Mutations in a nanobody designed against YALI0E21219p

The starting design is a 125-residue nanobody (VHH) that has no reliably modelled position on its target, YALI0E21219p. Nothing here was measured: all structures and all effects on binding are computed predictions.

Target: MAKVSCDVSSSRRKSRKAHFSASSAERRILMSAPLSKELREKYKIRSLPIRKDDTVTVARGAYKGREGKVSQVYRLKFSVQVNSVSKDKASGAAVPVNFNASKLLITSLNLDADRKALIKRKSGVDCE

Starting nanobody: DVQLVESGGGLVQPGGSLRLSCAASGRISDADTTGWFRQAPGKAREFVVAILGGGNIVDAVSLEGRFTISRDNAKNTVYLQINSLRPEDTAVYYCASVQEYDDDDGYGSVPTFYWGQGTLVTVSS

Predicted complex (target, then binder):
């Protein structure tokens, strides 16, 4: 089978046709990842938009089991990079692997004020 | 080429309910993320709810759980159940999906993002 899409990664990439594009804020929301069982029980939330410095485990795919902190969230490319997960190139350079957020599992949260406020509003869990 | 077609919109009274459908021309798999957005007249489009790859659900905090999403893979359809409708829920509702396929030797995903054309929900005052 020839790779007829080698000039561009896929004929399924029709993002620029007649359809309007999503904003980066909209893409960020769809770039949510599930929380670990421990975090779900603690915060009563099943998923959150992934953020830089969250600790994640790769839950599916070729890199399943790998763990690390989120190093980059590229909303325009719908891609998440994890600093401990890279692929080796023949040139010897390590190249980051791009993940769909839904393939990641958040095991530790980067808790800033905005994130804490979101959790409190969504869960209504603890009065304290 | 995947097309998303929303349906189920219409005119309803405050306090009523509607179920919107988002039918995909291709298969929807458990790996895909599908969500709903809405745009009221003169306002920016806002997020409503999504079902992520793997089945977890994310919803907008301000909507207080009145919006329920579900997925029926056999019908390639994602549903949005809207309960306790209020006049401020009047908007065009858009389905959006991030379709994923594993095209480059398993080193990553090449996600493709699709929008539907929208279905109008009008809640009469």
């Amino acid at each position: 089978m020839a790779k007829v899409s080698c000039d561009v990664s896929s004929s399924r990439r029709k993002s620029r046709k007649a359809h309007f594009s999503a904003s980066s804020a909209e893409r960020r929301i769809l770039m949510s990842a599930p929380l670990s069982k421990e975090l779900r029980e603690k915060y009563k939330i099943r998923s959150l938009p992934i953020r830089k410095d969250d600790t994640v485990t790769v839950a599916r795919g070729a890199y399943k089991g790998r763990e690390g902190k989120v190093s980059q969230v590229y909303r325009l490319k719908f891609s998440v990079q994890v600093n401990s997960v890279s692929k080796d190139k023949a040139s010897g350079a390590a190249v980051p692997v791009n993940f769909n957020a839904s393939k990641l599992l958040i095991t530790s949260l980067n808790l800033d004020a905005d994130r804490k406020a979101l959790i409190k509003r969504k869960s209504g869990v603890d009065c304290e | 080429d995947v097309q998303l077609v929303e349906s189920g919109g219409g005119l309803v009274q405050p306090g009523g309910s509607l179920r919107l459908s988002c039918a995909a021309s291709g298969r929807i798999s458990d790996a895909d993320t599908t969500g709903w957005f809405r745009q009221a007249p003169g306002k920016a489009r806002e997020f409503v709810v999504a079902i992520l790859g793997g089945g977890n659900i994310v919803d907008a905090v301000s909507l207080e759980g009145r919006f329920t999403i579900s997925r029926d893979n056999a019908k390639n359809t994602v549903y949005l159940q809207i309960n306790s409708l209020r006049p401020e829920d009047t908007a065009v509702y858009y389905c959006a999906s991030v379709q994923e396929y594993d095209d480059d030797d398993g080193y990553g995903s090449v996600p493709t993002f699709y929008w539907g054309q929208g279905t109008l929900v009008t809640v009469s005052s």

Numbering runs sequentially along each chain, and residues belong to the nanobody unless assigned to the target. Each mutant is made from, and compared with, the best design so far, called the incumbent.

The first mutant carries L52R in CDR2, where the leucine has no assignable contacts. Predicted affinity decreases. The placement stays uncertain, so no structural reason can be given.

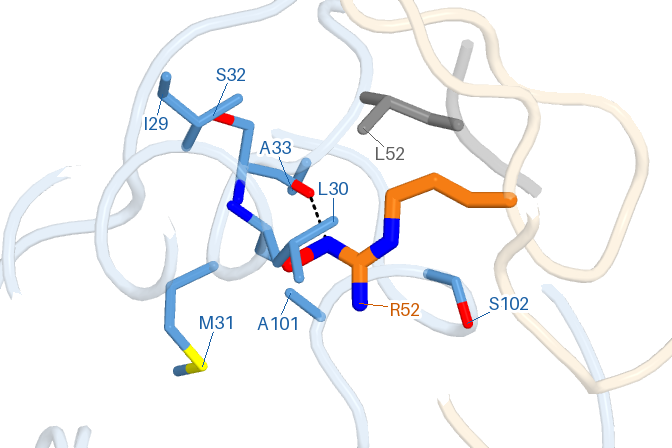
L52R near target L30, S32 and A33, with the old side chain gray, the new one orange and target residues blue. Throughout, dashed lines are the polar contacts of just the one model drawn; the text follows the consensus of the predictions, so the two can differ.

N56R in CDR2 is combined with Y101F and D103T in CDR3, all at positions without known partners. The result is a predicted loss, which the still unresolved complex cannot explain.

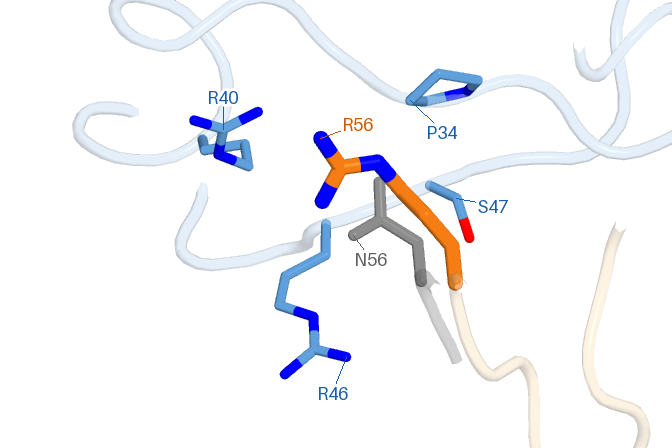
N56R with target P34, R40, R46 and S47.

Y107W enlarges a CDR3 aromatic residue whose contacts are likewise unknown. The mutation is predicted to be damaging, and no dependable binding mode emerges.

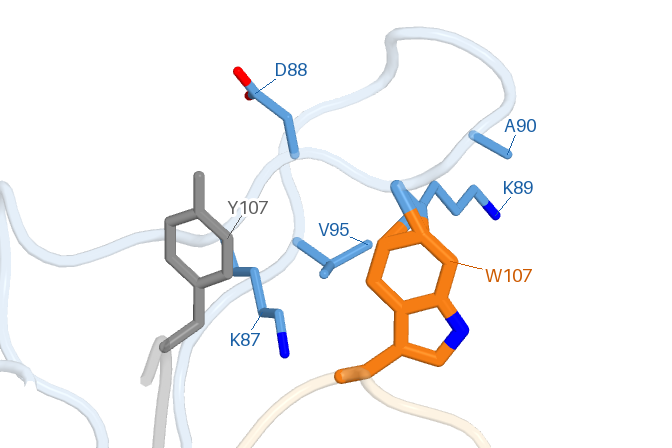
Y107W near target K87, K89 and V95, with the old nanobody laid onto the new pose.

The next mutant joins I57S in CDR2 to D103K and F113Y in CDR3, none with established contacts. Predicted affinity falls, for reasons the uncertain model leaves open. The starting design remains the incumbent.

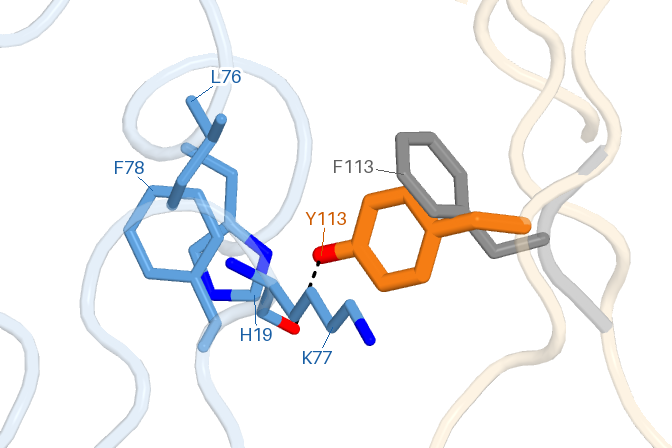
F113Y near target H19, K77 and F78, with the old nanobody laid onto the new pose.

V58Q in CDR2 accompanies P111D and F113S in CDR3, again replacing residues without defined partners. A large predicted gain makes this the incumbent, and the nanobody now has a credible position. Q58 hydrogen-bonds to target S32 and K122 and lies against target S32 and S47. S113 rests on target F78, while D111 has no lasting partner. Glutamine offers polar reach that valine lacks, which plausibly helps, but no mutation here is tested alone.

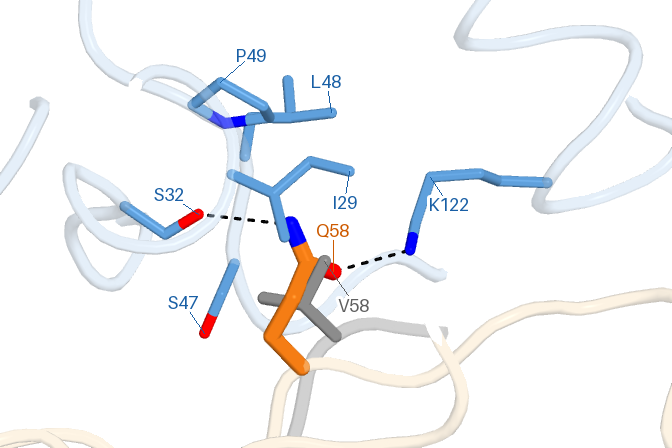
V58Q with target I29, S32, S47 and K122.

I28T alters a CDR1 residue that makes no persistent contact with the target. Predicted affinity increases, and the mutation is kept. T28 also stays out of the interface, although D111 gains a salt bridge to target R27. The benefit may be indirect, since local contacts do not explain it.

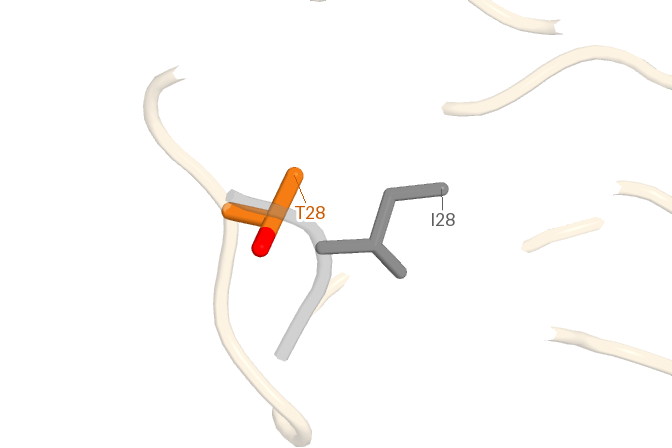
I28T, with no target residue close enough to be drawn.

S113L replaces the serine resting on target F78. Predicted affinity is essentially unchanged, and the incumbent stands. The leucine reaches target L30 as well as F78, but the nanobody shifts. D111 trades its salt bridge for a hydrogen bond to target N100, D59 loses its salt bridge to target R46, and E100 comes off target N100. These losses may cancel the extra hydrophobic contact.

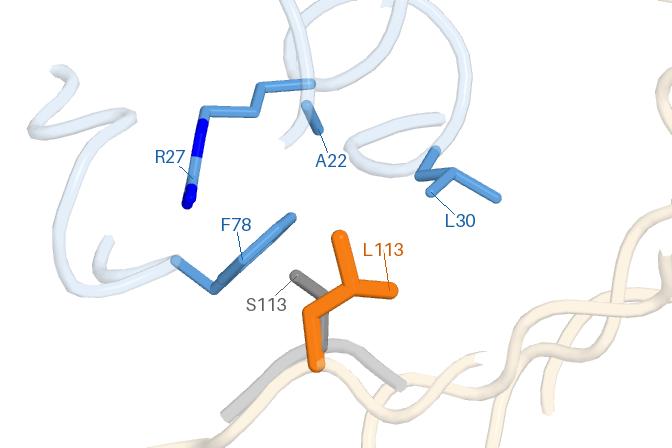
S113L with target A22, R27, L30 and F78.

L52H, G108V and D111A come together. In the incumbent, L52 lies against target S32 and A33, G108 grazes target K77 and N98, and D111 pairs with target R27. Predicted affinity drops sharply, and the placement becomes unreliable. A polar ring at 52 or a branched side chain at 108 may fit poorly, but the causes cannot be separated.

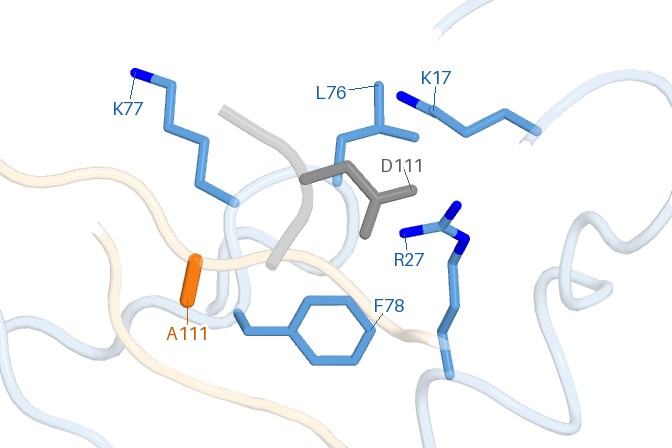
D111A near target R27, K77 and F78, with the mutant laid onto the earlier pose.

L52R returns with D59R and A96I. Besides the L52 contacts, this affects the salt bridges from D59 to target R46 and K122, a backbone hydrogen bond with that lysine, and a light contact between A96 in CDR3 and target L30. The set is predicted to be severely damaging, and the defined binding mode disappears. Charge reversal beside two basic target residues is a likely contributor.

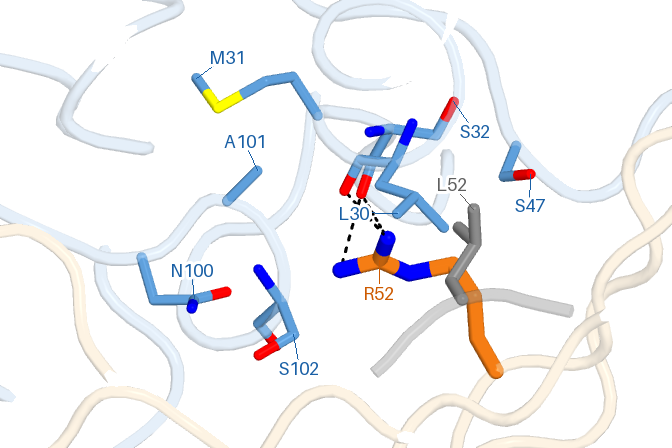
L52R with target L30, S32, S47 and N100.

D59S, at the same salt-bridging position, is combined with G35E in CDR1 and D104N in CDR3. G35 only brushes target L30, as D104 does target K87 and N98. A large predicted loss follows, with no trustworthy placement. Removing the charge at 59 could be responsible, as could forcing glutamate against a hydrophobic residue.

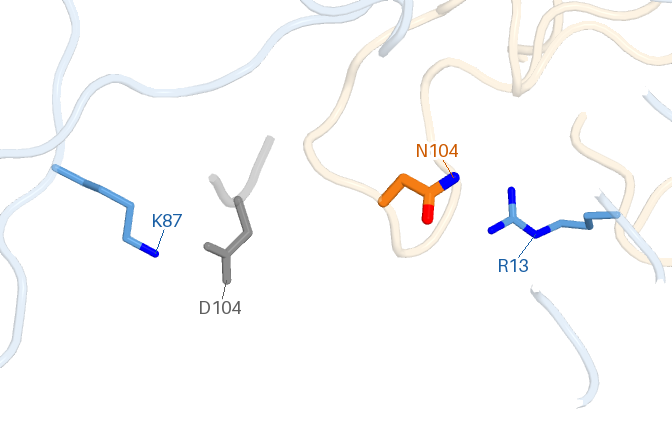
D104N with target R13 and K87, with the mutant laid onto the earlier pose.

D111G removes the side chain that pairs with target R27. The mutation is predicted to be advantageous and enters the incumbent. As the nanobody shifts, G111 forms a main-chain hydrogen bond with the backbone of target K77, and Y107 does the same with target N98. S109 gains a backbone hydrogen bond with target S79, while E100 gains a hydrogen bond to target N100 and loses packing against target K103. Glycine probably lets CDR3 settle closer, outweighing the lost salt bridge.

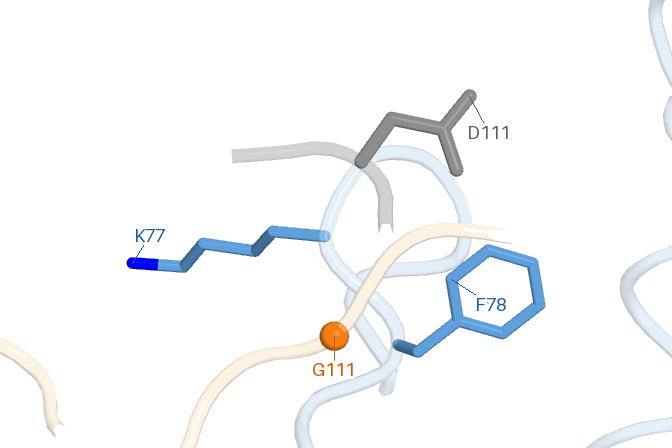
D111G with target K77 and F78, with the old nanobody laid onto the new pose.

The next mutant carries G54E, Q58Y and D103H. G54 skims target R60, Q58 lies against target S32 and S47 and hydrogen-bonds to target K122, and D103 hydrogen-bonds to target N98. Predicted affinity decreases steeply, and the complex is no longer well defined. Tyrosine may be too bulky for the glutamine's site, though either accompanying mutation could contribute.

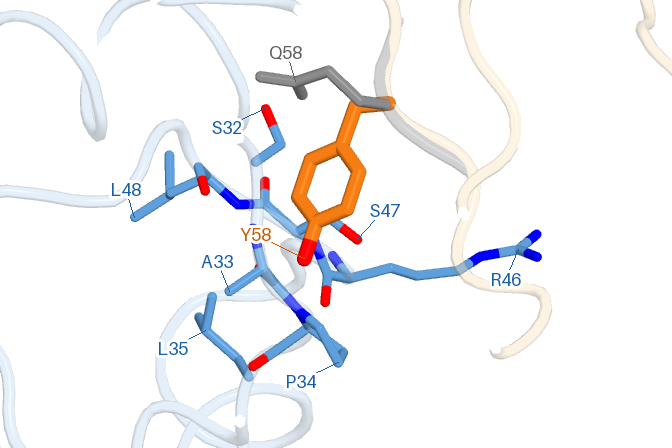
Q58Y near target S32, R46 and S47, with the mutant laid onto the earlier pose.

G53L adds a side chain where CDR2 lightly meets target R60 and S102. It is predicted to be tolerated, without displacing the incumbent. The leucine lies against target R60 and K103, suggesting that there is room here but little reward for a hydrophobic group between charged residues.

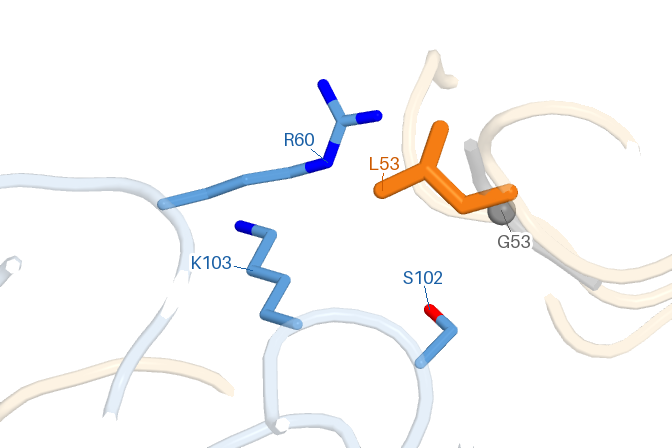
G53L with target R60, S102 and K103.

I57S is now made alone, at a residue that shares a backbone hydrogen bond with target S47. The predicted loss is large, and the nanobody can no longer be placed with confidence. Serine could keep that bond, so the isoleucine's bulk and branching probably matter, perhaps by holding CDR2 in shape.

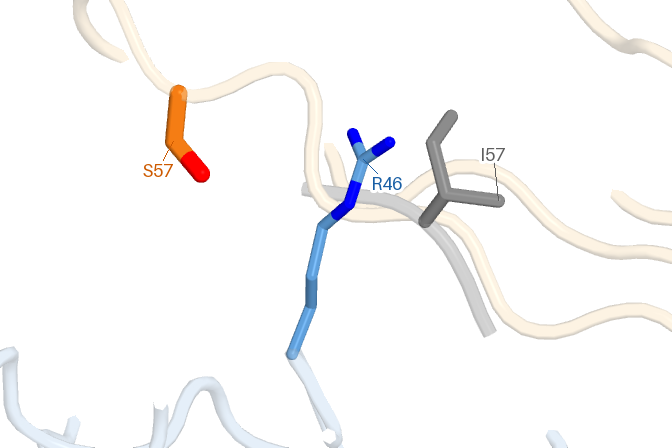
I57S with target R46, with the mutant laid onto the earlier pose.

N56H, E100P and S113L are introduced together. N56 rests on target P34, E100 makes a hydrogen bond to target N100 and a salt bridge to target K103, and S113 rests on target F78. Predicted affinity increases, and all three are retained. H56 and L113 keep their predecessors' partners, while P100 only grazes target N100. F37 and Q58 gain contact with target I29, and Q58 hydrogen-bonds to the backbone of target S47. Proline may stiffen CDR3 and the larger side chains may fit more snugly, but the credit cannot be divided, and S113L alone was neutral in an earlier background.

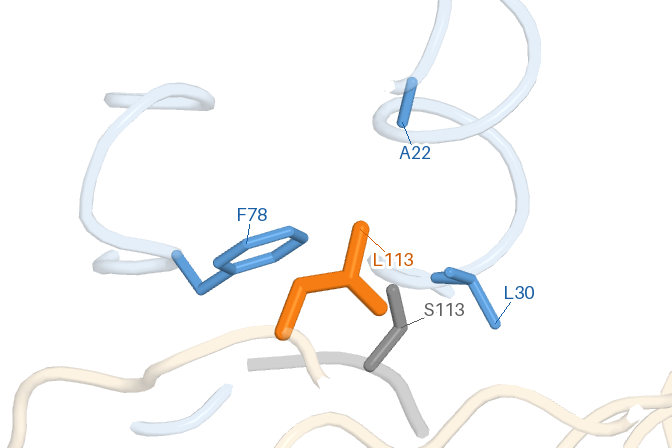
S113L with target A22, L30 and F78.

This mutant is the best design overall. It differs from the start by I28T, N56H, V58Q, E100P, D111G and F113L, with a confidently modelled interface and a large predicted gain in affinity.

Final nanobody: DVQLVESGGGLVQPGGSLRLSCAASGRTSDADTTGWFRQAPGKAREFVVAILGGGHIQDAVSLEGRFTISRDNAKNTVYLQINSLRPEDTAVYYCASVQPYDDDDGYGSVGTLYWGQGTLVTVSS

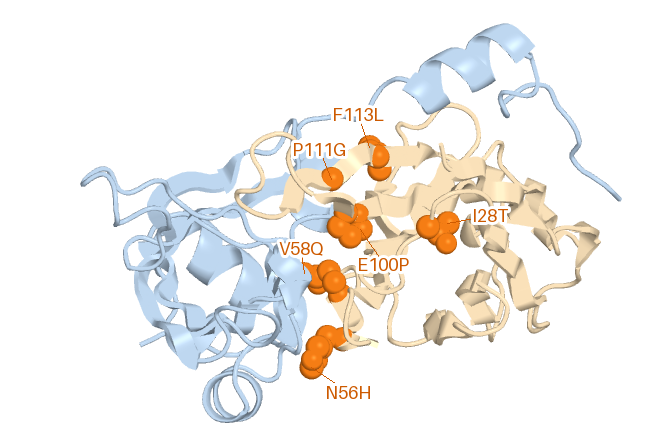
The final complex, with the target pale blue, the nanobody pale orange and side chains that differ from the start as orange spheres.

The predictions favor a binder that covers the hydrophobic target residues I29, L30 and F78 with aromatic or aliphatic side chains, here F37, F47, V98 and L113, while framework R45 pairs with target E26. In CDR2 they favor leucine at 52 against target S32 and A33, isoleucine at 57 beside target R46, glutamine at 58 bonding to target S32, S47 and K122, and aspartate at 59 between target R46 and K122. CDR3 does best with glycine at 111 and its backbone bonded along target K77, S79 and N98, even at the cost of a salt bridge. The clearest changes to avoid are serine at 57 and, less certainly, arginine at 52. Losing the acid at 59, placing an aromatic ring at 58 and enlarging G35 or G108 also look unfavorable, although that evidence comes only from combined mutations.